Designing an antibody against DsrB

The target is DsrB, a protein from Enterobacterales. The site in question spans several strands and their neighboring loops, mixing aromatic, aliphatic and acidic side chains.

Target sequence: MKLHERVTVKTDGGPRRIGTIQAIEEFSEGVMYLVALDEYPTGIWFFNETSHPDGIFVEPLTEPAK

Starting antibody variable domains: VH: QVQLQESGPGLVKPSETLSLTCTVSGGSIGFGALYWGWIRQPPGKGLEWIGSINASGSTNYNPSLKSRVTISVDTSKNQFSLKMNSMTAADTAVYYCARELEVDFDGSLDRLSYLFNYWGQGTLVTVSS VL: QSALTQPPSVSGAPGQRVAISCTGSSANIGAGNYVHWYQQLPRTAPKLLIYGNYRRASGVPDRFSGSQSGTSASLVITGLQPEDEADYFCQSQDSSTGELVFGTGTKVTVL

The predicted pose of the binder on its target:
């Protein structure tokens, strides 16, 4: 995932929230994304933990067709 | 890579005001989702959070210091600053500036966590007559 | 004042295991707030070591690990190396005040 890409973010059991990547920080165990959520445009950092499937919070927004 | 550098006088007289500036390079302080913090460490002792600020000017202060601390940001100079009034010998310490992240580790959006992932080298401030 | 309690010092021989406790209260770690750890080598600034209770910062060897249970956290160093001689600080936050709180610090000595 890259800067300014539209993404979805897993939050507390509800529908995934849509946002935009504003910054990316690489760590030894994964990647931290600053995401400006549409509902929270100031942004929050979310962490995708590489070695744990349940630790993936940020995913690309899936387009219906090309 | 983001780098932070503290600057200001190393000697302050009792009752006077400390004024420190942190210059940020390798990244923009105007990036609105980041916080910038001040932390101090008396010689041979532990770390104490003083306060934090973001690019929009929103601040959070240590309650024990709040009455005499002001943190400000100047996005055009890529700097943020600390003023601390009524300095005493107990305020002698190394003063650090740091970049602070606001993180949601569990998707709650309610339990945000704050951590300091880049630090300046620190500047010693001695309060002495 | 609000601080997380750590032992003042711990020591071990090269290759040994040392553990550093970080004891908080129901208002900070016990409220479910995350714990971060910083390493401070002699005469240098602190640097982020462990974040979010157990996650290693970039470049941190896997001999460093963190955990949290109840109102306390722990940093464990296995395979202790001479370069691990440093001060270690935990950090969390107080849920009632929003204050960011550091531990009292632990000096690790390698024998």
């Amino acid at each position: 995932m890259k800067l300014h890409e539209r993404v979805t973010v897993k939050t507390d059991g509800g529908p995934r929230r849509i946002g935009t990547i504003q910054a990316i920080e690489e760590f030894s165990e994964g990647v931290m994304y600053l995401v400006a959520l549409d509902e929270y445009p100031t942004g929050i950092w979310f962490f995708n933990e590489t070695s744990h499937p349940d630790g993936i919070f940020v995913e690309p927004l899936t387009e219906p067709a090309k | 890579q983001v780098q932070l550098q503290e600057s200001g006088p190393g000697l302050v007289k009792p009752s006077e005001t400390l004024s420190l500036t942190c210059t940020v390079s390798g990244g923009s302080i105007g990036f609105g989702a980041l916080y910038w913090g001040w932390i101090r460490q008396p010689p041979g002792k532990g770390l104490e959070w003083i306060g934090s600020i973001n690019a929009s000017g929103s601040t959070n202060y240590n309650p024990s210091l709040k009455s005499r601390v002001t943190i400000s940001v100047d996005t055009s100079k890529n700097q943020f600053s600390l003023k601390m009034n009524s300095m005493t010998a107990a305020d002698t310490a190394v003063y650090y500036c740091a970049r602070e992240l606001e993180v949601d580790f569990d998707g709650s959006l309610d339990r945000l966590s704050y951590l300091f992932n880049y630090w300046g080298q620190g500047t010693l401030v001695t309060v002495s007559s | 004042q609000s601080a997380l309690t750590q032992p003042p010092s711990v020591s071990g021989a090269p290759g040994q295991r040392v553990a550093i406790s970080c004891t908080g209260s129901s208002a900070n770690i016990g409220a479910g707030n995350y714990v971060h750890w910083y390493q401070q080598l002699p005469r240098t600034a602190p640097k982020l070591l462990i974040y979010g209770n157990y996650r290693r910062a970039s470049g941190v060897p896997d001999r460093f690990s963190g955990s949290q249970s109840g109102t306390s956290a722990s940093l464990v160093i296995t395979g202790l190396q001479p370069e691990d001689e440093a001060d270690y600080f935990c950090q969390s936050q107080d849920s009632s005040t929003g204050e960011l709180v550091f531990g009292t610090g632990t000096k690790v000595t390698v024998l």

Residues are numbered sequentially along each chain. Every structure and binding outcome here comes from a model; nothing has been measured. Each design is compared with the parent sequence, the best so far. We begin with an antibody that the model cannot place confidently on DsrB.

Design 1. Heavy-chain N54Y, in CDR-H2, leaves predicted binding about the same. Tyrosine offers more surface than asparagine, but neither version docks convincingly, so we keep the parent sequence.

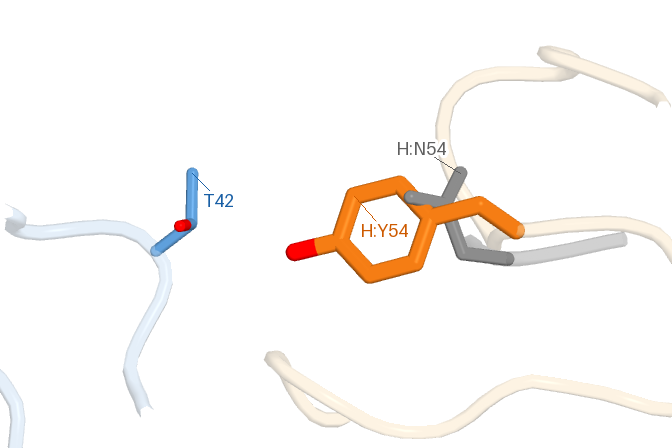
Heavy-chain N54Y near target Thr42, with the old side chain gray, the new one orange and target residues blue. In every panel, a dashed line is a polar contact in that particular model; only those that persist from model to model count as bonds in the text.

Design 2. Heavy-chain L101Y + D106W + S108K in CDR-H3, with light-chain S58L in CDR-L2, scores level with the parent sequence. The added aromatic rings and positive charge yield no reliable pose, and we drop the set.

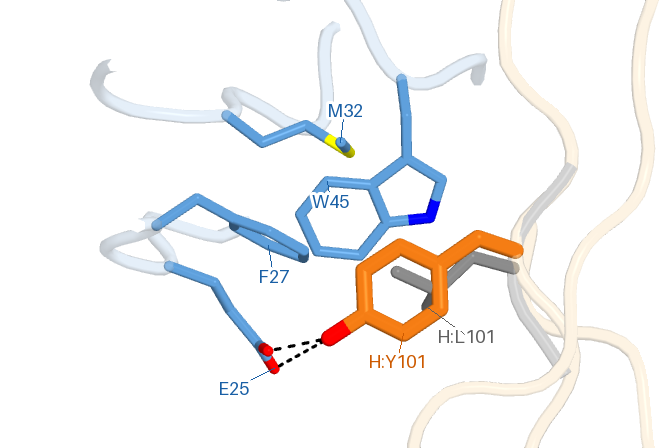
Heavy-chain L101Y with target Glu25, Phe27, Met32 and Trp45.

Design 3. With heavy-chain L112K in CDR-H3 + light-chain R56H in CDR-L2, predicted binding hardly moves. One loop gains a charge and the other largely loses one, but placement stays uncertain. Neither mutation is kept.

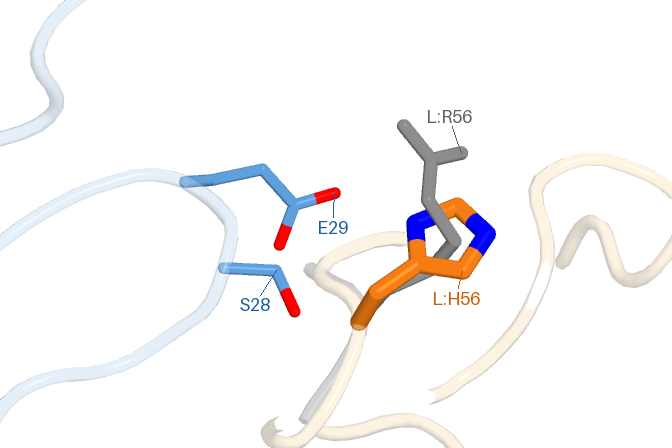
Light-chain R56H with target Ser28 and Glu29.

Design 4. Heavy-chain A33Q, in CDR-H1, is predicted to bind about as well as the parent sequence. The longer, polar side chain brings no dependable interface, so alanine stays.

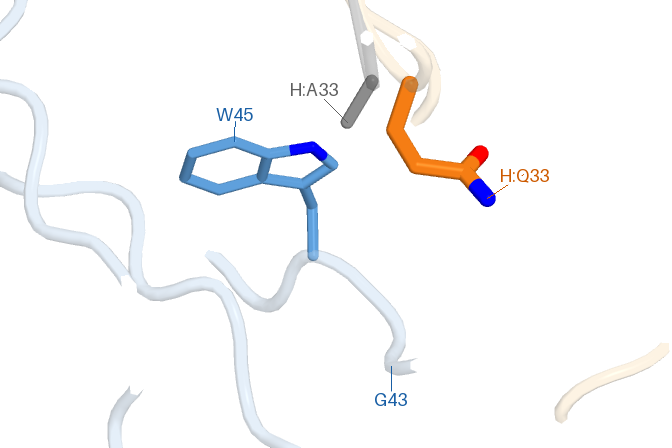
Heavy-chain A33Q with target Gly43 and Trp45, the old binder overlaid on the new pose.

Design 5. Heavy-chain F105L, in CDR-H3, scores below the parent sequence. An aromatic ring gives way to a smaller branched side chain, but with both poses uncertain, contacts cannot explain the drop. We retain phenylalanine.

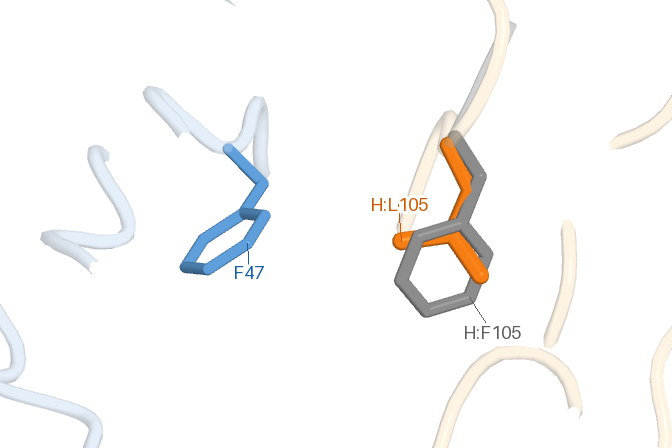
Heavy-chain F105L with target Phe47.

Design 6. For heavy-chain G107Y + L112A, both in CDR-H3, predicted binding is weaker. Losing glycine's flexibility or leucine's hydrophobic bulk could matter, though there is still no trustworthy pose to consult. We discard both mutations.

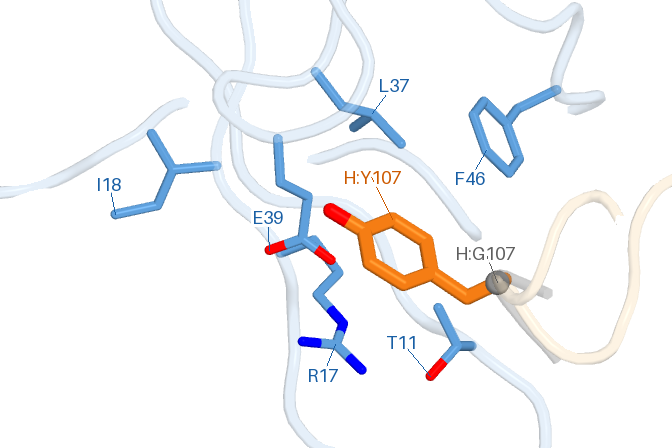
Heavy-chain G107Y with target Thr11, Arg17, Ile18, Leu37, Glu39 and Phe46, the old binder overlaid on the new pose.

Design 7. Heavy-chain E102R in CDR-H3 + light-chain S58N in CDR-L2 is predicted to bind far more tightly. Now we have a confident pose. Heavy-chain Arg102 forms a backbone-to-backbone hydrogen bond with target Trp45. Light-chain Asn58 hydrogen-bonds to the backbone of target Glu26 and Ser28 and rests against Phe27. Replacing an acid with a base may suit this acidic target, but the arginine shows no salt bridge, and we cannot divide the credit. This becomes the parent sequence.

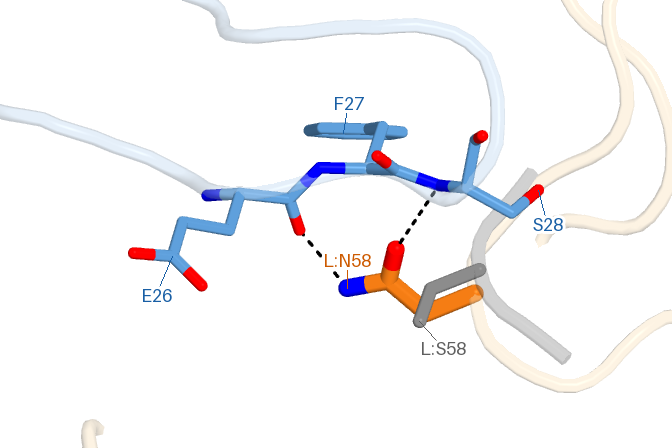
Light-chain S58N with target Glu26, Phe27 and Ser28.

Design 8. Heavy-chain R102W + D104W, in CDR-H3, is predicted to diminish binding sharply. Both original residues hydrogen-bond through their backbones to target Trp45, and heavy-chain Asp104 also leans on target Phe46. With the tryptophans, the confident pose disappears. Perhaps their bulk keeps the loop from lying along the target strand. We reject the pair.

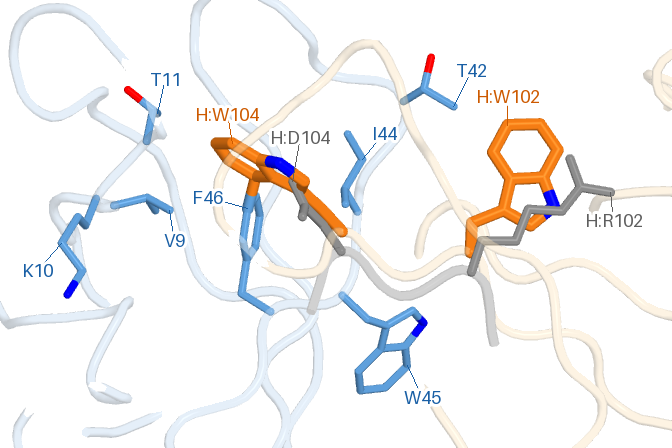
Heavy-chain D104W and R102W with target Val9, Lys10, Thr11, Thr42, Ile44, Trp45 and Phe46.

Design 9. Heavy-chain R99E + F105L, again in CDR-H3, is predicted to bind more weakly. In the parent sequence, heavy-chain Arg99 forms a salt bridge with target Glu25, while heavy-chain Phe105 lies against target Met32 and Phe47. The mutant has no reliable pose. An acid facing Glu25 should be repelled, but F105L also scored lower alone in design 5, so either could contribute. Neither goes forward.

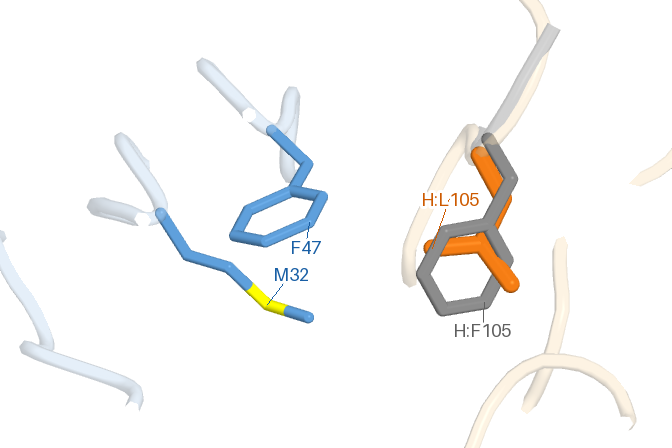
Heavy-chain F105L with target Met32 and Phe47.

Design 10. Heavy-chain A33E in CDR-H1 + light-chain N58G in CDR-L2 scores below the parent sequence. Heavy-chain Ala33 contacts target Leu34 and Gly43 and shares a backbone hydrogen bond with Thr42; glutamate merely packs against Thr42. Light-chain Gly58 only grazes target Phe27 and Ser28, giving up the asparagine's hydrogen bonds. Heavy-chain Phe105 also loses its packing, and light-chain Tyr54 its hydrogen bond to target Glu49. The interface seems to loosen on both chains, and we leave these mutations behind.

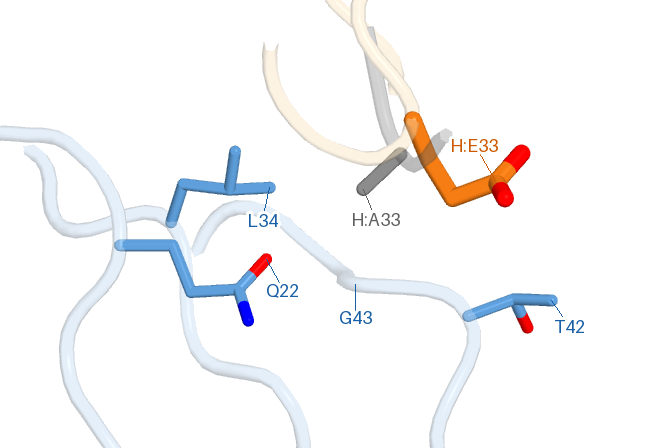
Heavy-chain A33E with target Gln22, Leu34, Thr42 and Gly43.

Design 11. Light-chain R55L, in CDR-L2, is predicted to boost binding greatly. Arginine packs against target Phe47 and Glu49 and forms a salt bridge with the latter. Leucine gives up the bridge, keeps that packing and reaches target Glu29, as does the neighboring light-chain Arg56. Heavy-chain Phe31 picks up target Ala23, while heavy-chain Ala33 loses its hold on target Thr42 and Gly43. A plausible reading is that a compact hydrophobic group beside Phe47 is worth more than a charge pair, which costs energy to strip of water. We adopt this as the parent sequence.

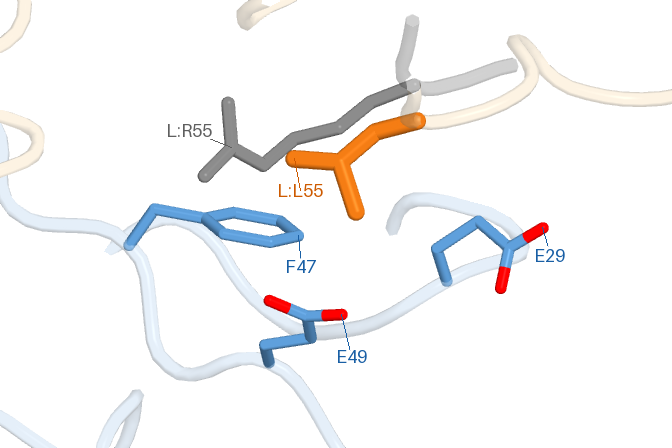
Light-chain R55L with target Glu29, Phe47 and Glu49.

Design 12. With heavy-chain A33L in CDR-H1 + S108N in CDR-H3, predicted binding is much weaker. Leucine extends the alanine's contact with target Leu34 to Gln22 and Thr42, while heavy-chain residue 108 only brushes target Asp12 in either form. Heavy-chain Leu109 and Leu112 gain packing, and heavy-chain Phe31 loses target Ala23. These contacts do not explain so large a fall. The parent sequence stands.

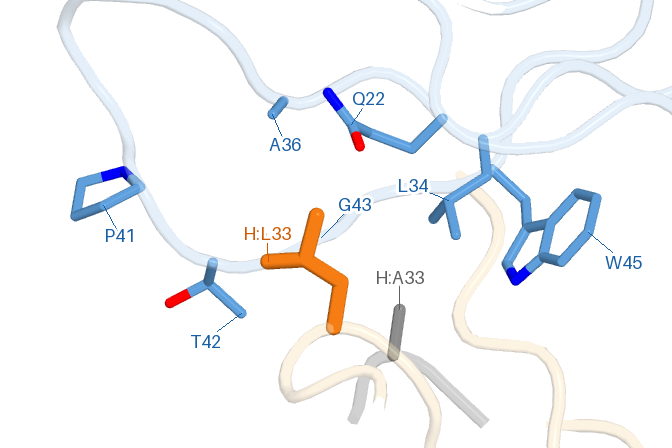
Heavy-chain A33L with target Gln22, Leu34, Ala36, Pro41, Thr42, Gly43 and Trp45.

Design 13. Heavy-chain D104G in CDR-H3, with light-chain Y54N + L55R + N58S in CDR-L2, scores far below the parent sequence. Heavy-chain Gly104 keeps the backbone bond to target Trp45 but loses Phe46. On the light chain, Asn54 no longer holds target Glu49 as tyrosine does, and Ser58 loses the hydrogen bond to target Ser28. Light-chain Arg55 recovers its salt bridge with target Glu49 but lets go of Glu29. Heavy-chain Asp110 also comes close to target Asp12, a like charge. The weakened CDR-L2 grip is a likely cause, and we keep none of this.

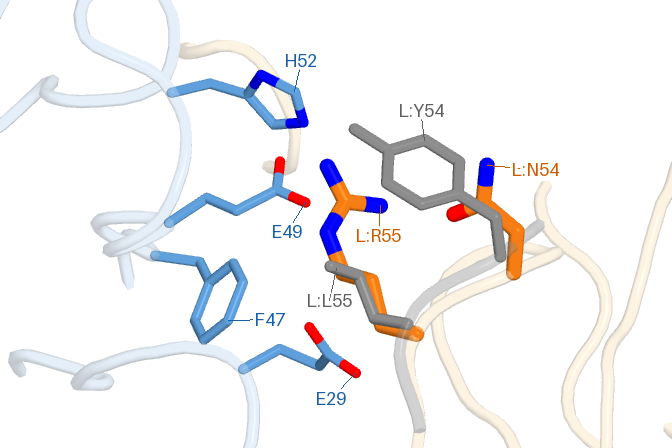
Light-chain L55R and Y54N with target Glu29, Phe47, Glu49 and His52.

Design 14. Heavy-chain A33Y in CDR-H1 + D104G + D110T in CDR-H3, with light-chain Y51V in the framework, is predicted to bind more tightly. Heavy-chain Tyr33 spreads beyond target Leu34 to Gln22, Ala36, Thr42 and Gly43. Heavy-chain Gly104 preserves the backbone bond to target Trp45. Heavy-chain Thr110 grazes target Asp12 where aspartate has no steady contact, and heavy-chain Leu109 gains a backbone hydrogen bond to Asp12. There are losses too: light-chain Val51 keeps target Phe27 but not Met32 or Phe47, and heavy-chain Phe105 also leaves Phe47. Removing acids from CDR-H3 may ease repulsion, though no mutation is isolated here. The whole set enters the parent sequence.

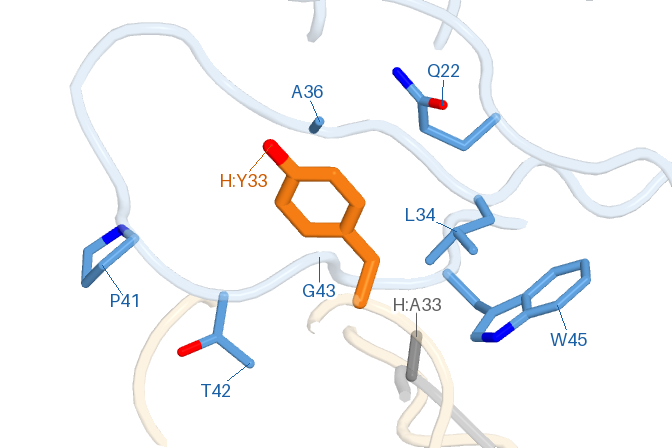
Heavy-chain A33Y with target Gln22, Leu34, Ala36, Pro41, Thr42, Gly43 and Trp45.

Design 15. Heavy-chain L34V in CDR-H1, with G104F + D106V + Y118K in CDR-H3, is predicted to bind far more weakly. Heavy-chain Phe104 adds packing against target Ile44, Phe46 and Phe57 and a backbone bond to Phe47, and heavy-chain Val106 reaches target His52 and Gly55. However, heavy-chain Val34 loses target Leu34, and heavy-chain Arg102 loses its bond to target Trp45. Heavy-chain Tyr118 packs against and hydrogen-bonds to target Glu25, whereas lysine finds no steady partner despite its complementary charge. The new packing apparently cannot repay these losses, so we discard the set.

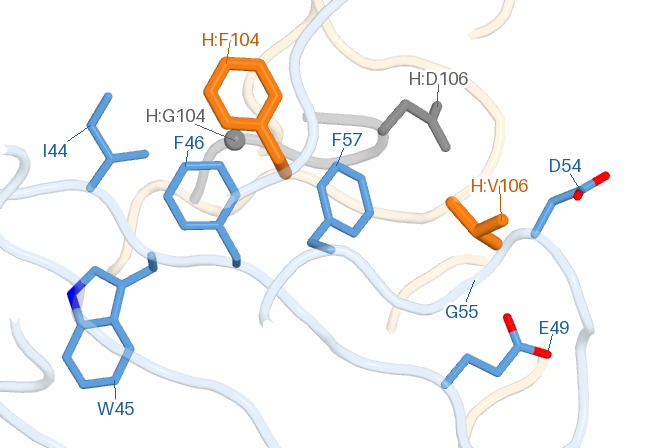
Heavy-chain G104F and D106V with target Ile44, Trp45, Phe46, Glu49, Asp54, Gly55 and Phe57.

Design 16. For heavy-chain L112Y in CDR-H3, with light-chain V51I in the framework + L55R + R56D in CDR-L2, predicted binding is far weaker. The confident pose is lost. In the parent sequence, heavy-chain Leu112 sits against target Ile44 and light-chain Val51 against target Phe27. Light-chain Arg56 forms a salt bridge with target Glu29 and backbone hydrogen bonds with Ser28 and Glu29. Aspartate there would put acid beside acid, and L55R undoes a known gain, so both are suspects. Nothing is carried forward.

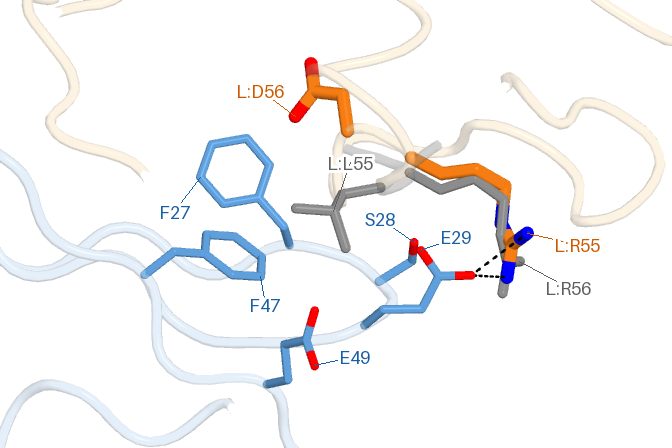
Light-chain L55R and R56D with target Phe27, Ser28, Glu29, Phe47 and Glu49.

Design 17. Heavy-chain Y33T, in CDR-H1, scores about the same as the parent sequence. Threonine gives up target Leu34, Ala36 and Thr42, keeps Gln22 and Gly43, and adds a hydrogen bond to Gln22. That bond may offset the lost packing, and the ring evidently is not essential. We stay with tyrosine.

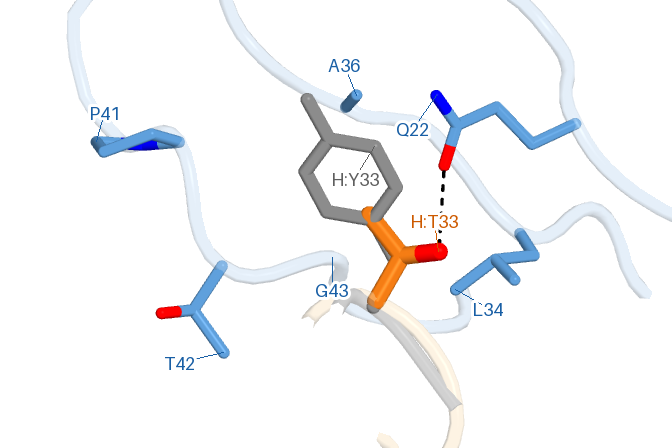
Heavy-chain Y33T with target Gln22, Leu34, Ala36, Pro41, Thr42 and Gly43.

The best overall is design 14, which has a confident interface and is predicted to bind far more tightly than the starting antibody. It carries heavy-chain A33Y + E102R + D104G + D110T and light-chain Y51V + R55L + S58N.

Final sequence: VH: QVQLQESGPGLVKPSETLSLTCTVSGGSIGFGYLYWGWIRQPPGKGLEWIGSINASGSTNYNPSLKSRVTISVDTSKNQFSLKMNSMTAADTAVYYCARELRVGFDGSLTRLSYLFNYWGQGTLVTVSS VL: QSALTQPPSVSGAPGQRVAISCTGSSANIGAGNYVHWYQQLPRTAPKLLIVGNYLRANGVPDRFSGSQSGTSASLVITGLQPEDEADYFCQSQDSSTGELVFGTGTKVTVL

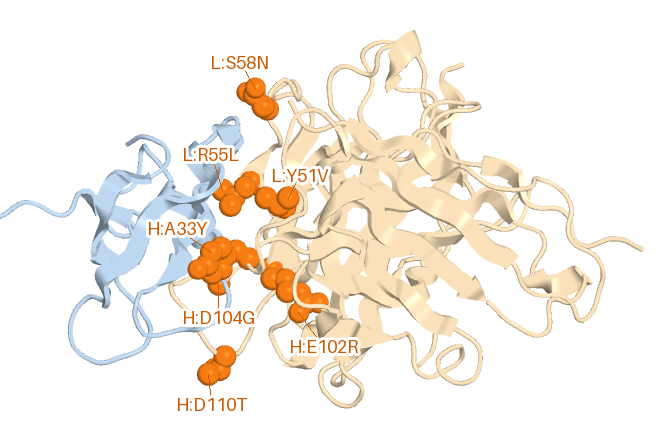
The final complex, with the target pale blue, the binder pale orange and side chains that differ from the start as orange spheres.

So what does DsrB want from a binder? The predictions favor a CDR-H3 whose backbone pairs with target Trp45 at heavy-chain positions 102 and 104, here arginine and glycine. Hydrophobic residues surround that pairing: heavy-chain Leu101 and Val103 on target Trp45, heavy-chain Leu109 on target Phe46, and heavy-chain Leu112 on target Ile44. Target Glu25 is met by a base and a hydrogen-bond donor, heavy-chain Arg99 and Tyr118. Heavy-chain position 33 accepts either tyrosine or threonine.

On the light chain, the clearest predicted preference is leucine over arginine at position 55, beside target Phe47. Around it, the favored designs keep light-chain Tyr54 for target Glu49, light-chain Arg56 for target Glu29, and light-chain Asn58 near target Glu26, with hydrophobic framework residues against target Phe27.

With the caution that these mutations were tested in combinations, the predictions disfavor acids facing target Glu25 or Glu29, large aromatics at heavy-chain positions 102 and 104, and extra packing that comes at the expense of established hydrogen bonds.